The target is a BclA C-terminal domain-containing protein from Clostridium tyrobutyricum, possibly just one domain of it. The site lies mostly on beta strands, with aromatic and aliphatic side chains bordered by polar residues and loops.

Target sequence: TGPQGCPGPTGPKGDPGSNCSAFGFGTNICTNNINICSNKTLLSFPNDIQLKNVKLNNDNNVFTIKKGGYYFIEYNINCITDIEISSRLLINKLPVSASQRTTKNNNCNLLSNLIIKLNADDTLSLQLFKKDNSCNSMSYIKNASITIIKLD

The starting design is a 68-residue minibinder with two strands followed by two helices: MSTIIRFATGLGFSFSPKEFRYLQRLLRRLRRYAKKKDKSKVERVPALISRALWKQFKKAQKRRRRRR

Here is the predicted structure of the unmutated complex.
């Protein structure tokens, strides 16, 4: 044993720089109705959760970035709806317009990806909202996923 | 078919169809390993995705800087 910088225990070697230093992944596989009557519905990701240097709150709807850098973020939402709904990422509760998608017809597949620079402790969430204030419409999520991967 | 990856500030670049299929295959693998709760394999896939995307992102930044 050396004095300082002793090698770690023997085990499978990881290549230096080959491991991603931060990532987050989650899904929503519930087909229950989602109430989008308010303008501030955050989609939760309670399933298949995998996190490294990314935290997820108890409601599974707000991610917190723990290491600053450039991130790839992709979300995919499959839904059924009789109204126009929109999705967007919120960074520190503020909308990221480049991430916004809007349903074009009853075929609800909202897919968005981007690369964005984030700081440590930035929060990230996925908001669903609608233009119409009506609450007499049916919308539900068949499934959804979010992928957050630090690139640098 | 090319897919454009954008910055929040409106930057974009595209993948070739081959690069896009590779990325989609990796994302499907990540989903599969996450469902199986296989932590060691889950950790490897983000690294592969990061490496692939970082190369394309750096290429796009170089092209933008040369035009500016």

All structures and binding outcomes here are computed predictions, not measurements. Mutations always refer to the binder, and each trial starts from the best design so far, the current lead.

## Trial 1: F7A+A34L+K35Q+E43L

This variant looks like a far worse predicted binder than the starting design. Originally, binder Phe7 rests on target Ile115, Ala34 on target Phe25, and Glu43 on target Phe23 while forming a salt bridge with target Lys52. Binder Lys35 grazes target Asp48. The variant cannot be placed reliably, so lost packing at position 7 and crowding at 34 are only possibilities.

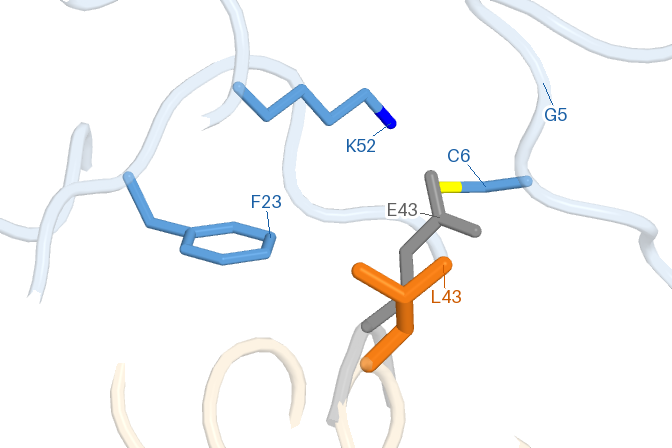
E43L near target Phe23 and Lys52, with the old side chain gray, the new one orange and target residues blue. These views use one predicted model apiece and draw its polar contacts as dashes; the description keeps to bonds found in a majority of the models.

## Trial 2: F7I+V42T+E43D+L48K

Status of this set: predicted affinity diminished versus the current lead. Binder Ile7 still meets target Ile115, and position 48 stays off the interface. However, Thr42 loses target Phe23, the shorter Asp43 loses the salt bridge, and binder Pro46 leaves target Ile149. Looser packing along the second helix may be the cost.

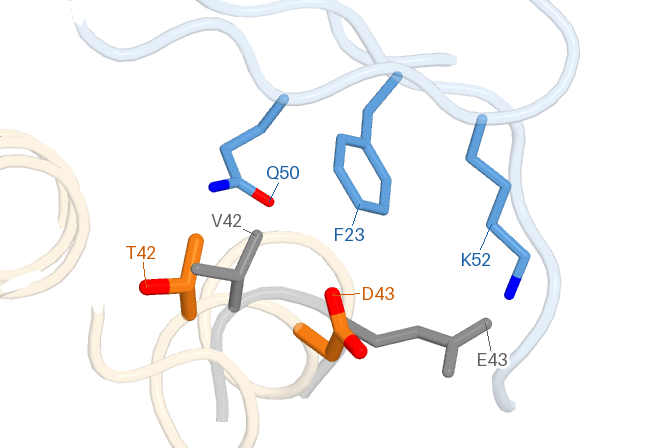
E43D and V42T with target Phe23, Gln50 and Lys52.

## Trial 3: E43S+W54L

Introduced into the binder, E43S+W54L lowers predicted affinity. It removes both the Glu43 charge and the broad Trp54 ring, which lies against target Tyr70, Leu151 and Asp152. No dependable binding arrangement emerges, and either mutation could be responsible.

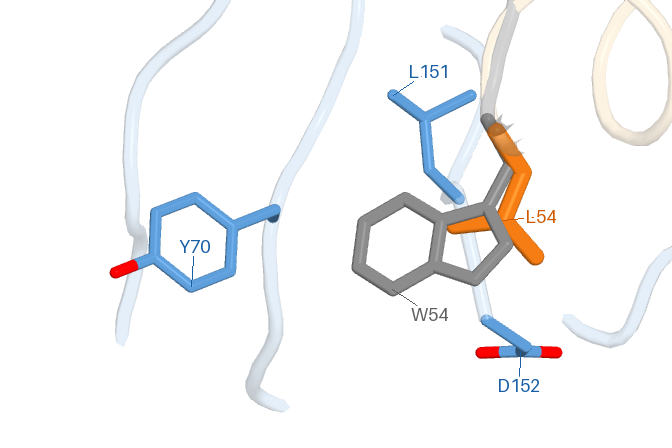
W54L with target Tyr70, Leu151 and Asp152.

## Trial 4: R6K+F13Y+V42A+E43Y

When introduced together, these mutations impair modelled binding. In the current lead, target Ile115 makes a backbone hydrogen bond with binder Arg6 and touches binder Phe13, while binder Val42 and Glu43 cover target Phe23. The variant's placement is too uncertain to show which change matters.

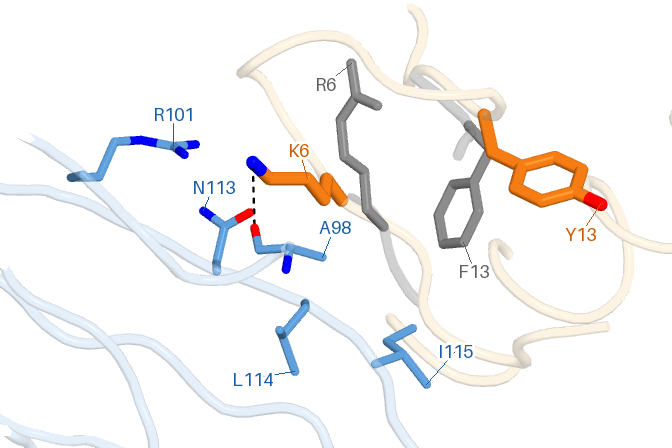
R6K and F13Y near target Arg101, Leu114 and Ile115.

## Trial 5: Q24E

The Q24E variant looks like neither a better nor a worse predicted binder, and is not kept. Binder Gln24 only brushes target Glu74. Glutamate puts like charges close together, apparently at little cost for such a marginal contact.

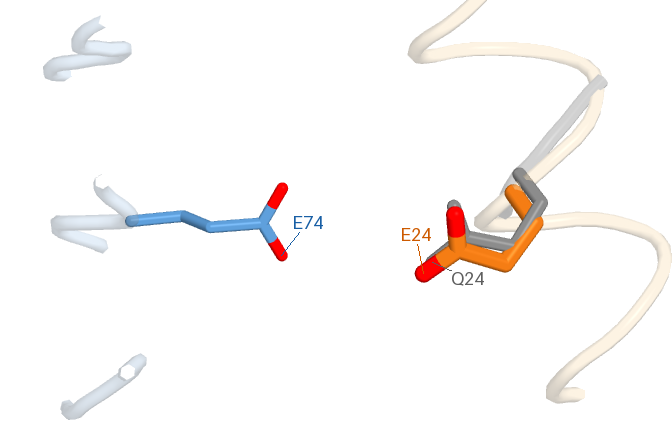
Q24E beside target Glu74.

## Trial 6: R31E+E43D+P46D+R51E

Status of this set: predicted affinity greatly diminished. Beforehand, binder Arg31 leans on target Phe25, and Pro46 sits among target Cys20, Phe23 and Ile149. Carboxylates are costly to bury against nonpolar groups, a plausible explanation, although the variant yields no trustworthy pose.

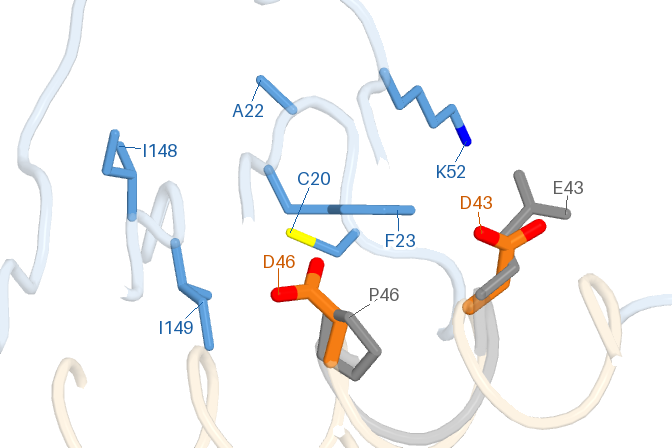
P46D and E43D laid onto the earlier design's pose, near target Cys20, Phe23, Lys52 and Ile149.

## Trial 7: I5W+F57L

Introduced into the binder, I5W+F57L severely compromises computed affinity. Binder Ile5 originally contacts target Leu114 and Ile115, and Phe57 spans target Tyr70 and Ile115. Enlarging one side chain and shrinking the other may spoil their fit on this shared patch, but the new contacts are unresolved.

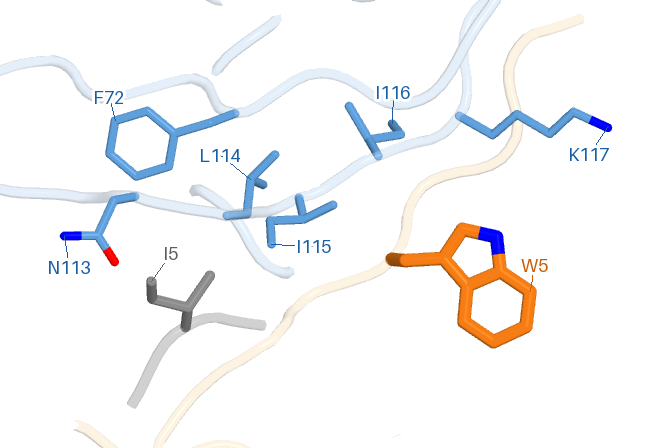
I5W laid onto the earlier design's pose, near target Asn113, Leu114 and Ile115.

## Trial 8: A47V

When introduced into this binder, A47V has essentially no effect on predicted binding. Alanine touches target Asn19, and valine also reaches target Ser18 and Cys20. The binder shifts, bringing its Phe7 onto target Phe72 but losing its Ile5 packing and Arg6 backbone bond. Gains and losses seem to cancel, so the starting design remains the current lead.

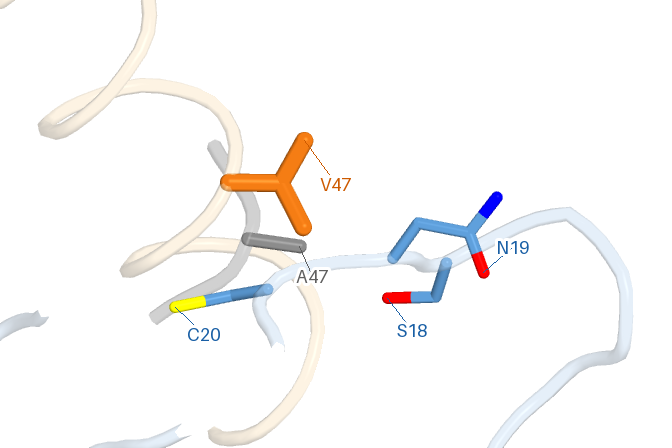
A47V with target Ser18, Asn19 and Cys20.

## Trial 9: S40R+S50A

The S40R+S50A variant looks like a better predicted binder and becomes the current lead. Binder position 40 has no lasting target contact before or after. Ala50 gives up serine's hydrogen bonding to the backbone of target Lys150 and Leu151 but still nestles against that leucine. Alanine favors helices and suits a nonpolar neighbor, which may outweigh the loss, though neither mutation is tested alone.

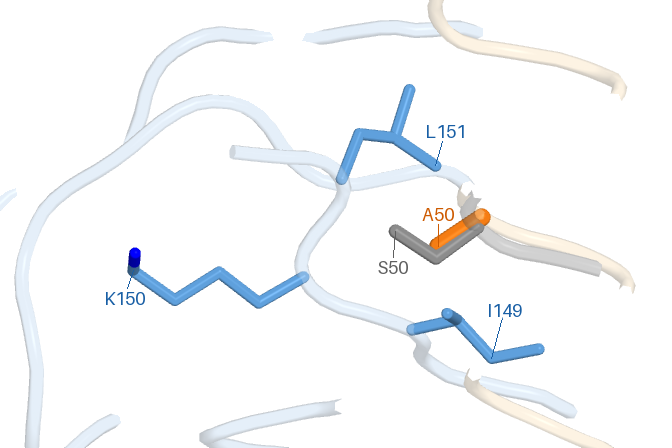
S50A with target Ile149, Lys150 and Leu151.

## Trial 10: L27F+L30F+K37G+E43S

Status of this set: predicted affinity improved, and all four mutations join the current lead. As the pose shifts, binder position 27 moves from target Thr147 to Phe72, and binder Phe30 covers target Thr147 as well as Phe25. Gly37, like the lysine before it, skims target Gln50. Ser43 keeps target Phe23 without the salt bridge. Elsewhere, binder Lys35 gains target Asp48 and binder Val42 loses target Phe23.

Matching aromatic rings to an aromatic surface may explain the gain, but no mutation is isolated. The salt bridge appears dispensable in this combination.

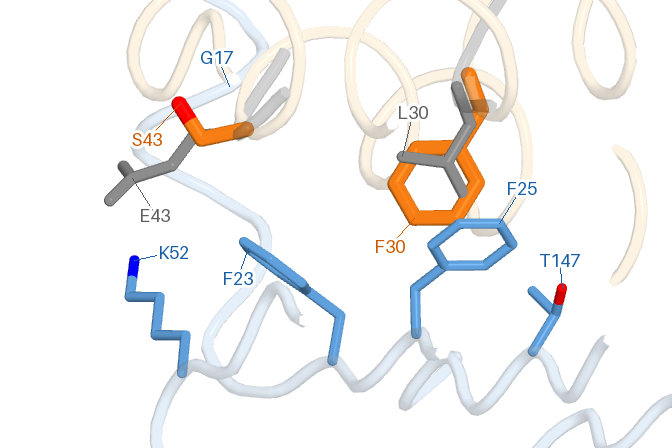
E43S and L30F with target Phe23, Phe25, Lys52 and Thr147.

## Trial 11: G37H+R44K+L48W+I49T

Introduced into the binder, this set gives a much lower predicted affinity. Of the replaced residues, only Ile49 makes a firm contact, with target Ile149. A smaller, polar threonine could weaken it, but without a reliable pose the other mutations remain suspects too.

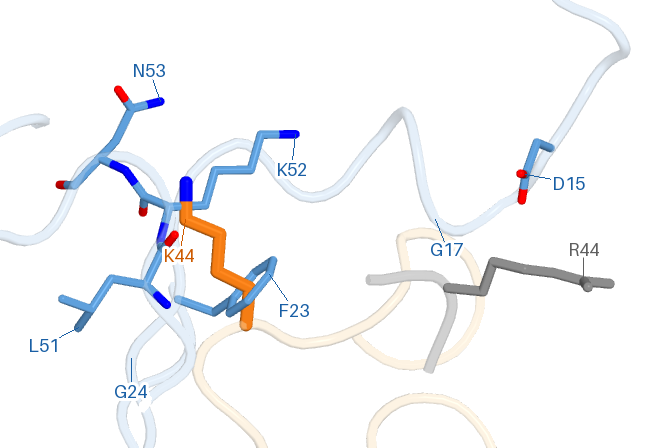
R44K laid onto the earlier design's pose, with target Gly17, Phe23 and Lys52.

## Trial 12: R6N+W54L

When introduced into this binder, R6N+W54L impairs predicted binding. Position 6 makes only glancing contacts with either side chain. Leu54 keeps target Leu151 and Asp152 but no longer reaches target Tyr70. Together with trial 3, this suggests that tryptophan's reach matters.

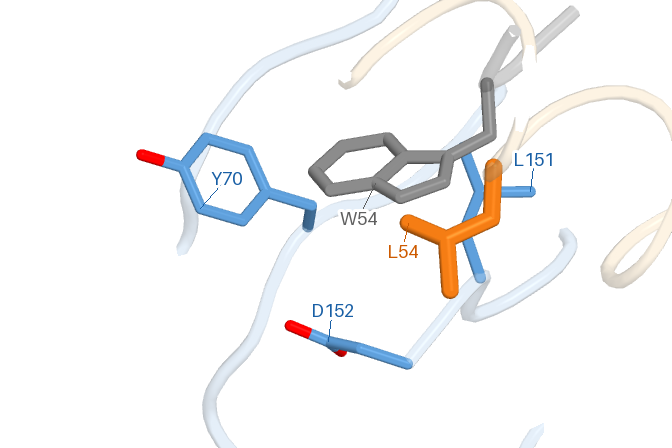
W54L beside target Tyr70, Leu151 and Asp152.

## Trial 13: L23F

The L23F variant looks like a far worse predicted binder than the current lead. Neither side chain at binder position 23 steadily touches the target, so the contacts do not explain this. The ring might disturb the binder's own packing.

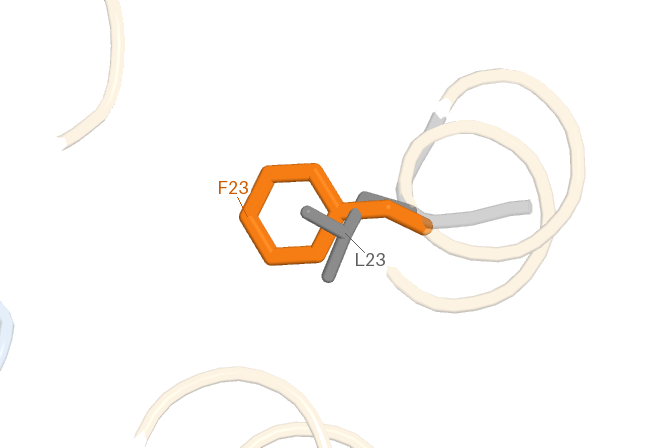
L23F, with no target residue near enough to draw.

## Trial 14: I5N+F7I+P46V+I49H

Status of this set: predicted affinity sharply diminished. In a shifted pose, Asn5 loses target Asn113, Ile7 loses target Ile115, and His49 loses target Ile149. Val46 holds target Phe23 but drops target Cys20 and Ile149. Binder Phe27 and Val42 find new contacts, apparently too little to offset the widespread loss of packing.

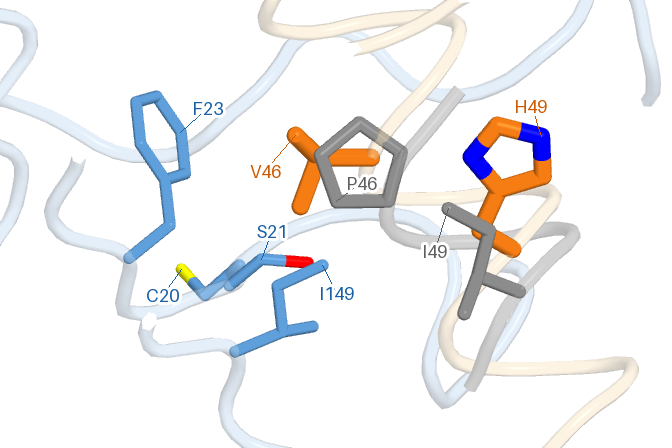
P46V and I49H with target Cys20, Phe23 and Ile149.

## Trial 15: P46G

Introduced into the binder, P46G improves predicted affinity and is kept. Proline lay against target Cys20, Phe23 and Ile149, whereas glycine hardly meets the target. The gains are elsewhere: binder Phe30 reaches target Ile149, and binder Lys39 rests on target Phe23 and hydrogen bonds to the backbone of target Leu51. Binder Val42 loses target Gln50. Removing the rigid ring may let neighboring residues settle more closely.

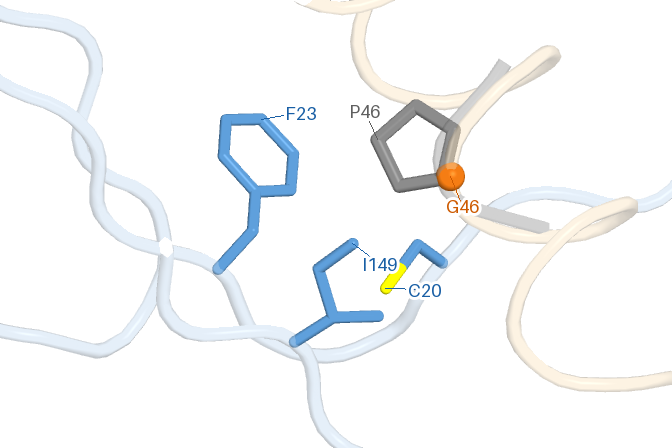
P46G with target Cys20, Phe23 and Ile149.

## Trial 16: S43M+G46M+F57K+Q61V

When introduced together, these mutations badly impair modelled binding. In the current lead, binder Ser43 hydrogen bonds with target Asn19 and Cys20, Phe57 covers target Tyr70 and Ile115, and Gln61 is peripheral. The methionines may crowd the target loop, and lysine would bring charge to a nonpolar patch, but there is no credible pose to check this against.

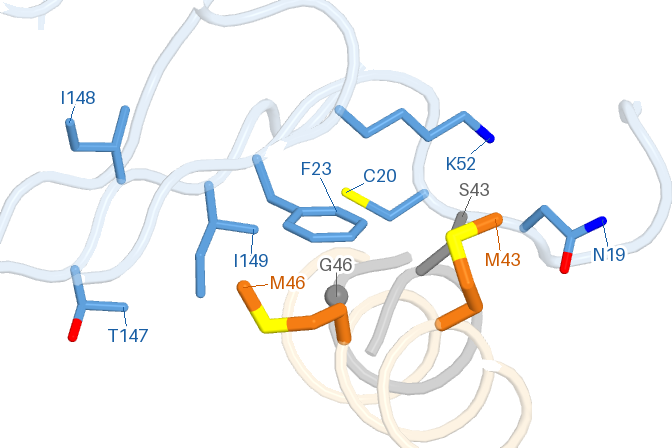
S43M and G46M with target Asn19, Cys20, Phe23 and Ile149.

## The overall best design

The best design comes from trial 15 and carries L27F+L30F+K37G+S40R+E43S+P46G+S50A. It is predicted to bind far better than the start, with a confidently modelled interface.

Final sequence: MSTIIRFATGLGFSFSPKEFRYLQRLFRRFRRYAKKGDKRKVSRVGALIARALWKQFKKAQKRRRRRR

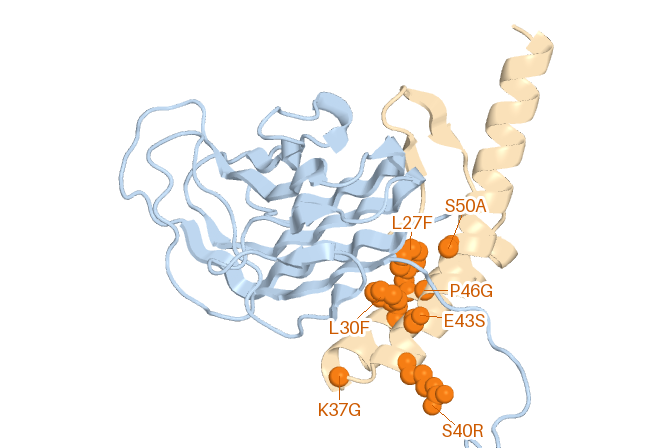
The whole final complex, with the target pale blue, the binder pale orange and side chains that differ from the start as orange spheres.

The predictions favor broad nonpolar coverage of the target's strands. On the binder's first helix, that means aromatic rings at 27 and 30, facing target Phe72, Phe25 and Ile149. On the second, it means Val42 against target Phe23, Ile49 against target Ile149, and Ala50 and Leu53 against target Leu151. Large rings at binder positions 54, 57 and 7 cover the patch around target Tyr70 and Ile115.

Near target Asn19 and Cys20, the predictions favor small binder residues: a hydrogen-bonding serine at 43 and glycine at 46. They disfavor phenylalanine at binder position 23, as well as variants with smaller side chains at 7, 54 or 57, polar ones at 49, or aspartate, valine or methionine at 46. Apart from L23F, those warnings come from combined mutations and are less certain individually.